# Replacements at the interface of a minibinder and a Halorubraceae blue copper protein

The site on this blue (type 1) copper domain-containing protein from Halorubraceae posed a problem of mixed chemistry. A binder had to accommodate an arginine-bearing N-terminal strand, an acidic patch at the end of a helix, and loops that offered both nonpolar side chains and backbone groups in need of hydrogen bonds.

Target sequence: MKRRSVLQAIGGGHGLIVAAGLAGCTGRVASTEQSTNTTGTSIEMTIDDVFEPAAVTISTGDRVVWRNVGIAGQDVLTSTHTVTADETRLPEGATYFASGDFTSEQAAREGYVAEERGGIEGGQEYSHTFDVPGRYEYYCIPHESTMRGSITVE

Starting minibinder, 93 residues: QDEFELLAERFREALGEDAAIEIDWDDDTGNAFVRAERNGKTVETELRREDGKVELIAELYDNGLLRESMDVWFDASQLMDLAPRIVRRLLNR

Predicted structure:
Amino acid sequence: MKRRSVLQAIGGGHGLIVAAGLAGCTGRVASTEQSTNTTGTSIEMTIDDVFEPAAVTISTGDRVVWRNVGIAGQDVLTSTHTVTADETRLPEGATYFASGDFTSEQAAREGYVAEERGGIEGGQEYSHTFDVPGRYEYYCIPHESTMRGSITVE
Amino acid sequence: QDEFELLAERFREALGEDAAIEIDWDDDTGNAFVRAERNGKTVETELRREDGKVELIAELYDNGLLRESMDVWFDASQLMDLAPRIVRRLLNR
């Protein structure tokens, strides 16, 4: 059985009902590959909800900077992103990392979902320095199924 | 109290009287669709139950322009607290 509740606004409730939007079961957006070639320490978090490049190789001691390159207020989608390490996919002895400076994946996820803590808005950035060799996997909490990346530290 | 009625109450409490709120509820699945509007912003939210969790899929429109999307999950016991708060945050952007 389907039921509906309609609660109208008081004093200013003539807002748009729906102008034009996707009424889909997923928020996933297919993306077109950028022509930018980036190697080294900089990763973009894009309006297509991906890390670009998705995989990088760096040296021990290198710093990586993630930038949210979305532009609010234009005809482009901008999303808040996170950089959140997969705690089960870190080298032995590595320090956990996440935007918002959480010390565990559970804390990062709970803090983001409840209060958007660790969110990186358009034009903002996050960085981390990698001191332990190995492979690190990470993702964006609100785009977890499609927005994943890896760092290989040598 | 009926789960749908509680959800509607919690959305009104979280979003305030100056928001327009529409909720479609499916009794068979416990899934819901929530449309909230304030000051030219619209948040369209799908709430899906699966295996003791809720998946929240939301899109923020600003004067008809899609501005942001998200897809998160949380424990179903947190539905009445977290879904209204997440939608409020998006509406306040």
């Amino acid at each position: 059985m389907k039921r509906r509740s309609v609660l109208q606004a008081i004093g200013g409730g003539h807002g748009l009902i729906v102008a034009a939007g996707l009424a889909g079961c997923t928020g996933r957006v297919a993306s077109t590959e950028q022509s930018t070639n980036t190697t080294g320490t900089s990763i973009e978090m894009t309006i297509d909800d991906v890390f670009e490049p998705a995989a990088v190789t760096i040296s021990t001691g290198d710093r990586v900077v993630w930038r949210n390159v979305g532009i609010a207020g234009q005809d482009v989608l901008t999303s808040t992103h996170t950089v959140t390490a997969d705690e089960t996919r870190l080298p032995e002895g590595a320090t956990y990392f996440a935007s918002g400076d959480f010390t565990s994946e559970q804390a990062a996820r709970e803090g983001y979902v409840a209060e958007e803590r660790g969110g990186i808005e358009g034009g903002q950035e996050y960085s981390h320095t990698f001191d332990v060799p190995g492979r690190y996997e990470y993702y964006c909490i609100p785009h977890e199924s499609t927005m994943r990346g890896s760092i290989t530290v040598e | 109290q009926d789960e749908f009625e509680l959800l509607a109450e919690r959305f009104r409490e979280a979003l305030g009287e100056d928001a327009a709120i529409e909720i479609d509820w499916d009794d068979d699945t416990g899934n819901a669709f929530v449309r909230a509007e304030r000051n030219g912003k619209t948040v369209e939210t799908e709430l899906r139950r699966e295996d003791g969790k809720v998946e929240l899929i939301a899109e923020l429109y600003d004067n008809g322009l899609l501005r942001e999307s998200m897809d998160v999950w949380f424990d179903a016991s947190q539905l009445m607290d977290l879904a209204p708060r997440i939608v409020r945050r998006l509406l306040n952007r």

Each effect reported here reflects an assessment of a predicted interface, so structures and outcomes alike were computed, not measured.

In the starting model, the binder's first strand paired with the backbone of target R3, S5 and L7. Its fifth strand hydrogen-bonded to target T78, P142 and H143, while its second helix and C-terminal tail met target V113 to E116. Each mutant was made from, and compared with, the best design so far, called the baseline. Residues belong to the binder unless marked as the target's.

(1) D27W/L65R/R89F lowered computed binding sharply. In the baseline, loop residue D27 formed a salt bridge with target R3, and R89 in the second helix hydrogen-bonded to the backbone of target V113 and A114. L65 only grazed target D75. The mutant could not be placed reliably on the target. Losing two charged partners to aromatic rings was a plausible cause, although the replacements could not be separated. The baseline stood.

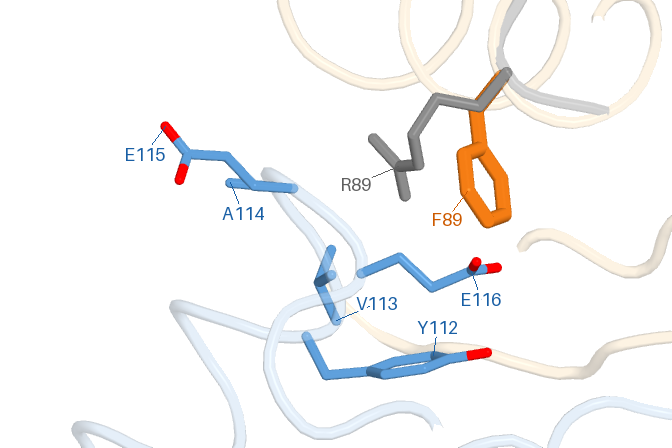
R89F laid onto the earlier pose near target V113 to E116, with the old side chain in gray, the new one in orange and target residues in blue. Each close-up shows one of several predicted models, with close polar atoms joined by dashes; a bond that most other predictions lack is treated as absent in the text.

(2) With E37K/Y61R/R67L, predicted affinity fell, and the mutant was set aside. E37 in the second strand had rested against target L16, R67 in the fifth had bonded through its backbone to target T78, and Y61 in the fourth had no persistent contact. No dependable pose emerged to explain the loss. Added positive charge on the binder's sheet may have contributed.

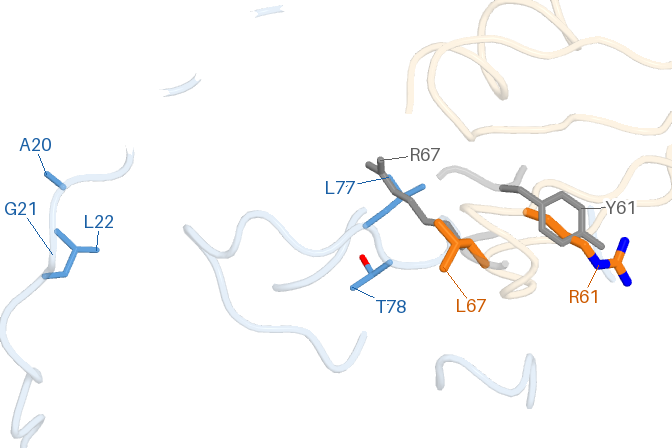
R67L and Y61R with target A20, G21, L22, L77 and T78.

(3) A8Q/Q78M was expected to be a stronger binder and became the baseline. A8 in the first helix had scarcely reached target S5, whereas Q8 lay against it and formed a hydrogen bond. Glutamine offers both extra length and an amide suited to a serine partner. Position 78 in the second helix made no lasting target contact before or after, so Q8 was the likelier contributor, though it was not tested alone.

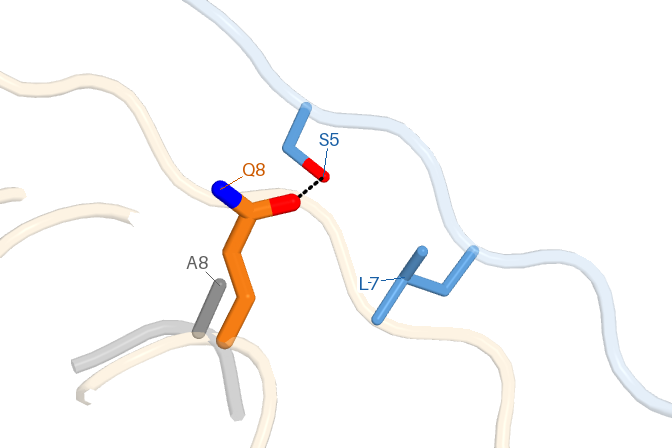
A8Q beside target S5 and L7.

(4) Predicted affinity fell steeply for I21M/R93Q, which was discarded. I21 in the first strand had paired with the backbone of target L7 and packed against that residue, and the terminal R93 had formed a salt bridge with target E116. The mutant's placement was uncertain. Methionine favors strands less than isoleucine does, and glutamine cannot form an ion pair, so either replacement could have been costly.

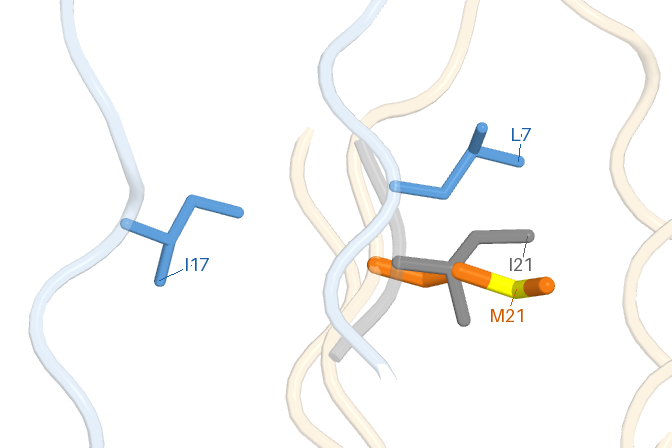
I21M with target L7 and I17.

(5) F4Y/I21M/R89P was expected to be a much weaker binder and was not kept. F4 in the first helix had lain across target R3, R4 and S5, and I21 against target L7. R89 had bonded to the backbone of target V113 and A114 and paired with the charge of target E116. No reliable complex was obtained. Proline would remove the arginine's interactions and could distort the second helix, but the other replacements may have shared responsibility.

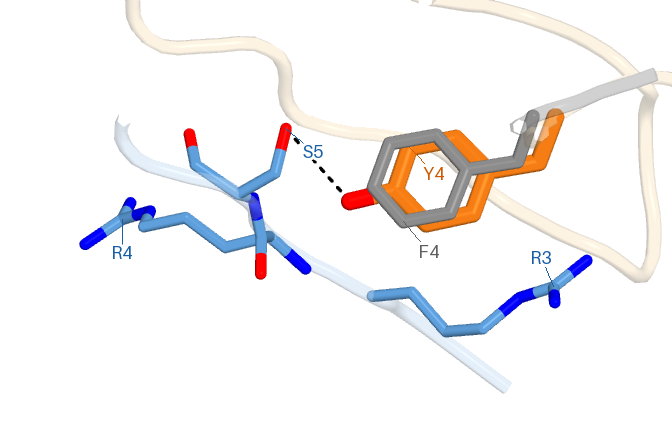
F4Y beside target R3, R4 and S5.

(6) Computed binding went down with E22R/R85F, leaving the baseline in place. In the first strand, E22 had formed a salt bridge with target R4, and R22 instead put a positive charge beside it. In the second helix, R85 had a salt bridge to target E115 and a hydrogen bond to the backbone of target A114, while F85 merely leaned on that alanine. Poorer charge matching at one or both positions probably explained the decline.

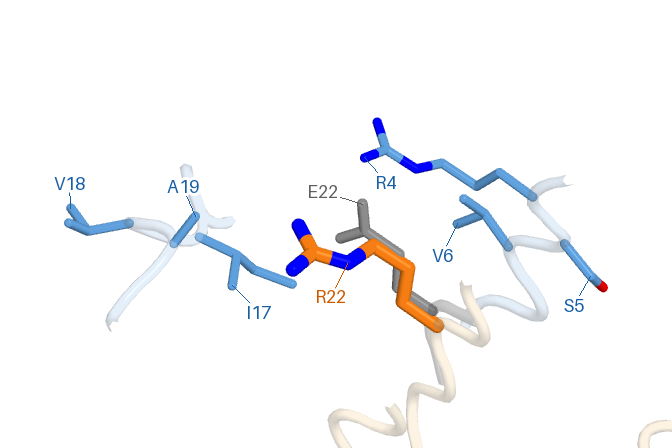
E22R with target R4, S5, V6 and I17 to A19.

(7) W25F/L82N raised predicted affinity and was carried forward. F25 in the first strand retained the backbone hydrogen bond to target R3, which evidently did not require tryptophan. In the second helix, N82 touched target V113, where L82 had touched target A114. Elsewhere, V72 lost contact with target P142, F74 lost contact with target V113, and R85 lost its hydrogen bond to target A114. These changes did not account for the gain.

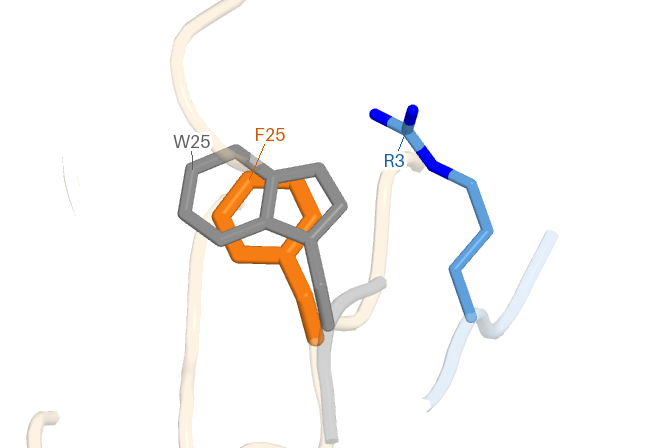
W25F beside target R3.

(8) For F33E/M70Q/V72L, computed binding went up, and the mutant became the baseline. In the fifth strand, Q70 sat against target P142 as methionine had, and L72 reached the same proline, whereas V72 had contacted target I141. The longer leucine may have fitted the nonpolar proline ring better. Position 33 in the second strand had no stable target contact in either form, and no single replacement could be credited.

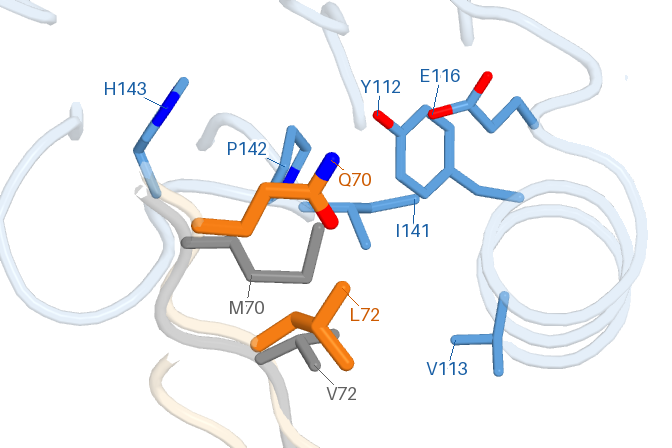
V72L and M70Q with target Y112, V113, E116 and I141 to H143.

(9) E55N/R67L left predicted affinity about the same and was not adopted. N55 in the fourth strand gave up a marginal contact with target S145. L67 preserved backbone pairing with target T78, lost another hydrogen bond to it, and gained packing against target V76. Position 67 therefore seemed to act mainly through its backbone, which suggested that R67L alone had not caused the decline in mutant 2.

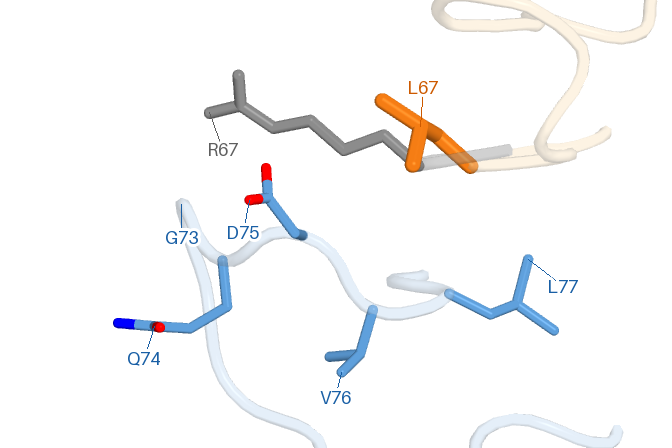
R67L alongside target G73 to L77.

(10) S69E/D71F/R93H produced a large fall in computed binding and was rejected. In the fifth strand, E69 and F71 kept backbone bonds to target H143 and P142, respectively, but F71 lacked the hydrogen bonds that D71 had made to target E144 and S145. H93 offered target E116 a hydrogen bond in place of a salt bridge. The binder also shifted, breaking the salt bridge from R89 to target E116 and a bond from R67 to target T78. These losses apparently outweighed any relief from moving E68 away from the like charge of target E116.

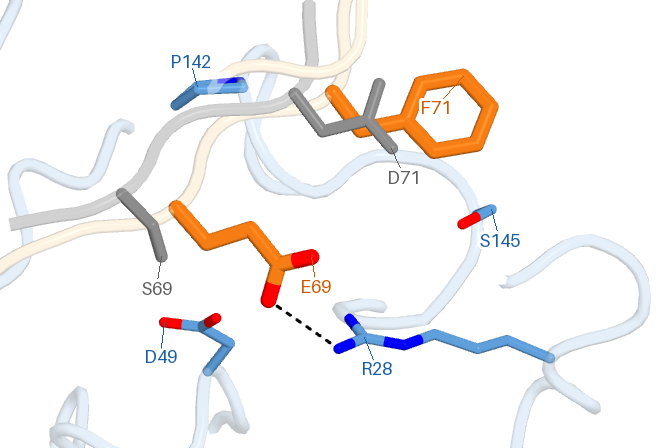
D71F and S69E with target R28, D49, P142 and S145.

(11) L66F/R67V was expected to be a far weaker binder, so the baseline was retained. L66 had nestled against target L77, next to the backbone pairing of R67 with target T78. The mutant had no trustworthy pose. Because leucine had been tolerated at position 67, loss of charge was an unlikely explanation. The bulk of phenylalanine or the branching of valine close to the backbone may have disturbed this part of the fifth strand.

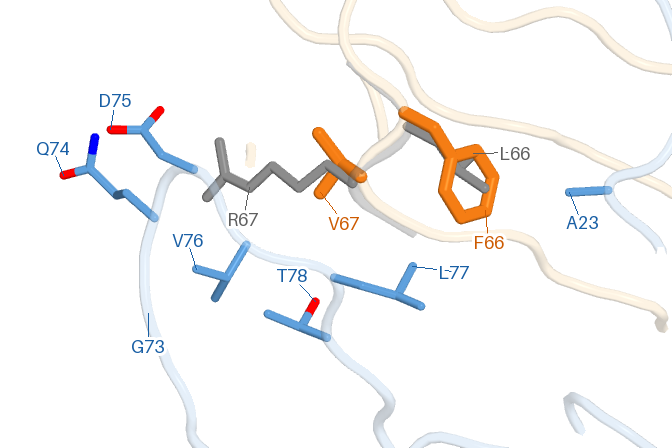
R67V and L66F laid onto the earlier pose near target A23 and G73 to T78.

(12) Computed binding was essentially unchanged by I23Q/R35A/E37F, which was not carried forward. In the second strand, A35 lost the arginine's packing against target L16 and V18, while F37 maintained contact with target L16. Q23 formed a backbone bond to target S5, which I23 had only brushed in this baseline. Q8 also gained contact with target L7, and E46 with target L22. Gains and losses may have cancelled.

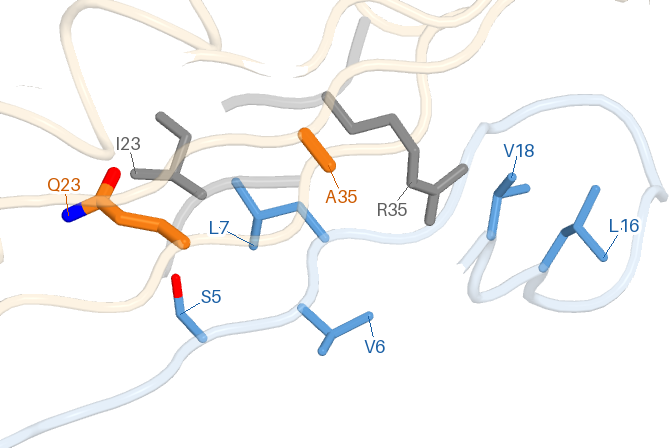
I23Q and R35A with target S5, V6, L7, L16 and V18.

(13) With F4N/F25I, predicted affinity held roughly level and the baseline stayed. F4 had packed against target R4 and S5, and F25 had by now only a glancing contact with target K2 and R3. Neither new residue engaged the target consistently. The pose moved, and R12 lost its bond to the backbone of target Q8. The lack of a penalty suggested that these N-terminal contacts contributed little at this stage.

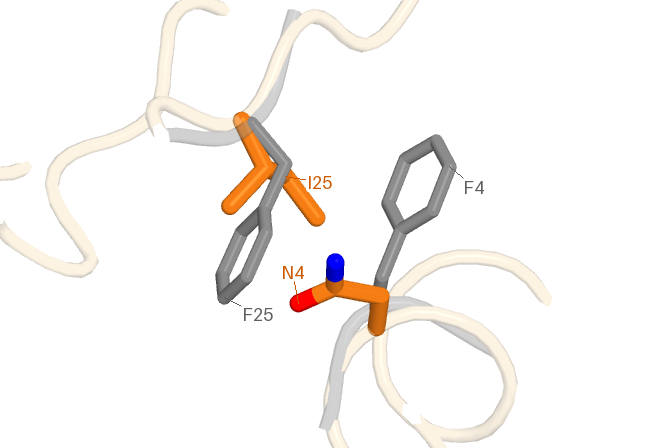
F4N and F25I, with the old binder laid onto the new pose and no target residue near enough to be drawn.

(14) Q70D/R93Y sent computed binding down sharply and was dropped. Q70 had rested on target P142, and R93 had formed its salt bridge with target E116. The mutant could not be positioned with confidence. Tyrosine removed a positive charge, while aspartate shortened a packing side chain and added a negative charge. Both changes plausibly suited this acidic part of the target poorly.

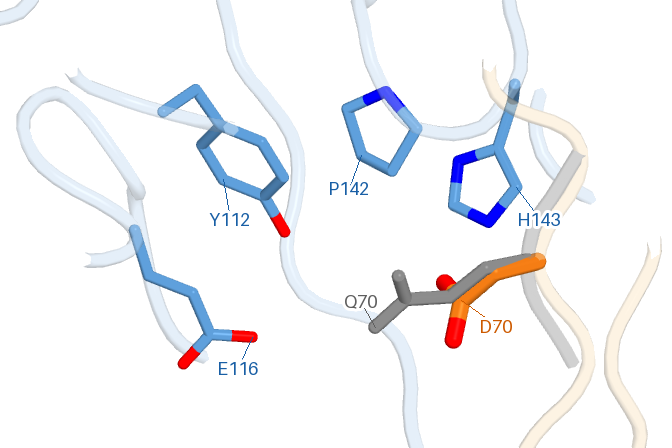
Q70D laid onto the earlier pose near target Y112, E116, P142 and H143.

(15) Predicted affinity fell greatly for F4Y/D24L/D27Y, and the baseline was kept. F4 had contacted target R4 and S5, D24 in the first strand had barely reached target R3 and R4, and D27 no longer had a regular partner. No credible pose was found, and these sparse contacts did not explain so large a loss. Removing acidic residues near the target's arginines, or disturbing the binder's own fold, remained possibilities.

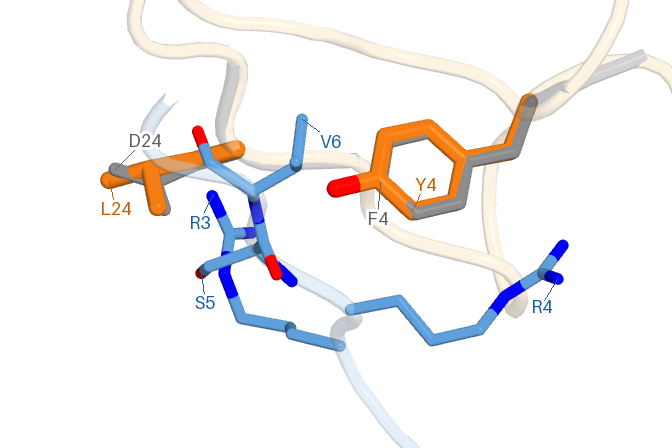
F4Y and D24L laid onto the earlier pose near target R3 to V6.

(16) D71Y/W73K was expected to be a weaker binder and was not retained. Y71 kept backbone pairing with target P142 and touched target E144, but lost the hydrogen bonds to target E144 and S145. K73 preserved a backbone bond to target R109 without reproducing the tryptophan's packing on target E144. L72 gained contact with target I141, while R67 lost a bond to target T78. As in mutant 10, an aromatic ring at position 71 seemed to suit this polar loop less well than aspartate, although W73K may also have mattered.

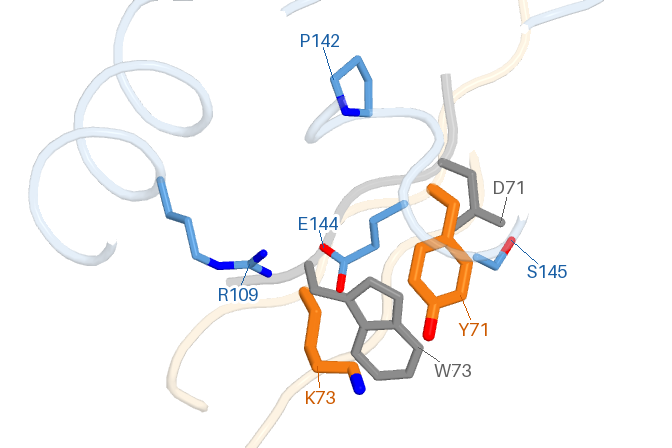
D71Y and W73K with target R109, P142, E144 and S145.

The best design overall was mutant 8, which carried A8Q/W25F/F33E/M70Q/V72L/Q78M/L82N. Its interface was modelled with confidence, and it was expected to be a far stronger binder than the starting design.

Final sequence: QDEFELLQERFREALGEDAAIEIDFDDDTGNAEVRAERNGKTVETELRREDGKVELIAELYDNGLLRESQDLWFDASMLMDNAPRIVRRLLNR

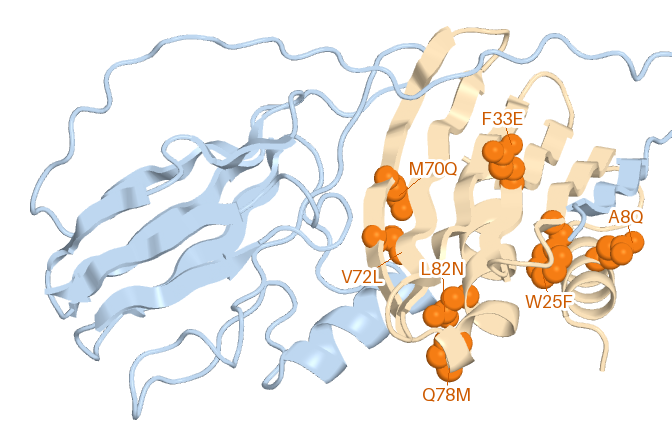
The whole final complex, with the target in pale blue, the binder in pale orange and side chains that differ from the start as orange spheres.

Taken together, the predictions favored an interface carried by the binder's fifth strand, second helix and tail. Along the strand, backbone bonds from positions 67, 69, 71 and 73 engaged target T78, P142 to E144 and R109. The favored side chains were leucine at 66 against target L77, uncharged glutamine and leucine at 70 and 72 against target P142, a small hydrogen-bond acceptor at 71 for target S145, and tryptophan at 73 against target E144. Position 67 accepted arginine or leucine. Arginines were favored at 89 and 93, opposite target E116: every mutant that replaced either had much lower predicted affinity, although each also carried other replacements.

Contacts with the target's N-terminal strand appeared more negotiable, and the original backbone pairing there was absent from the final model. Even so, the predictions disfavored mutants that removed nearby acidic residues at 22, 24 or 27, or that carried F4Y or I21M. They also argued against combinations with aromatic residues at 66 or 71, valine at 67, aspartate at 70, or less positive charge facing the target's acidic patch.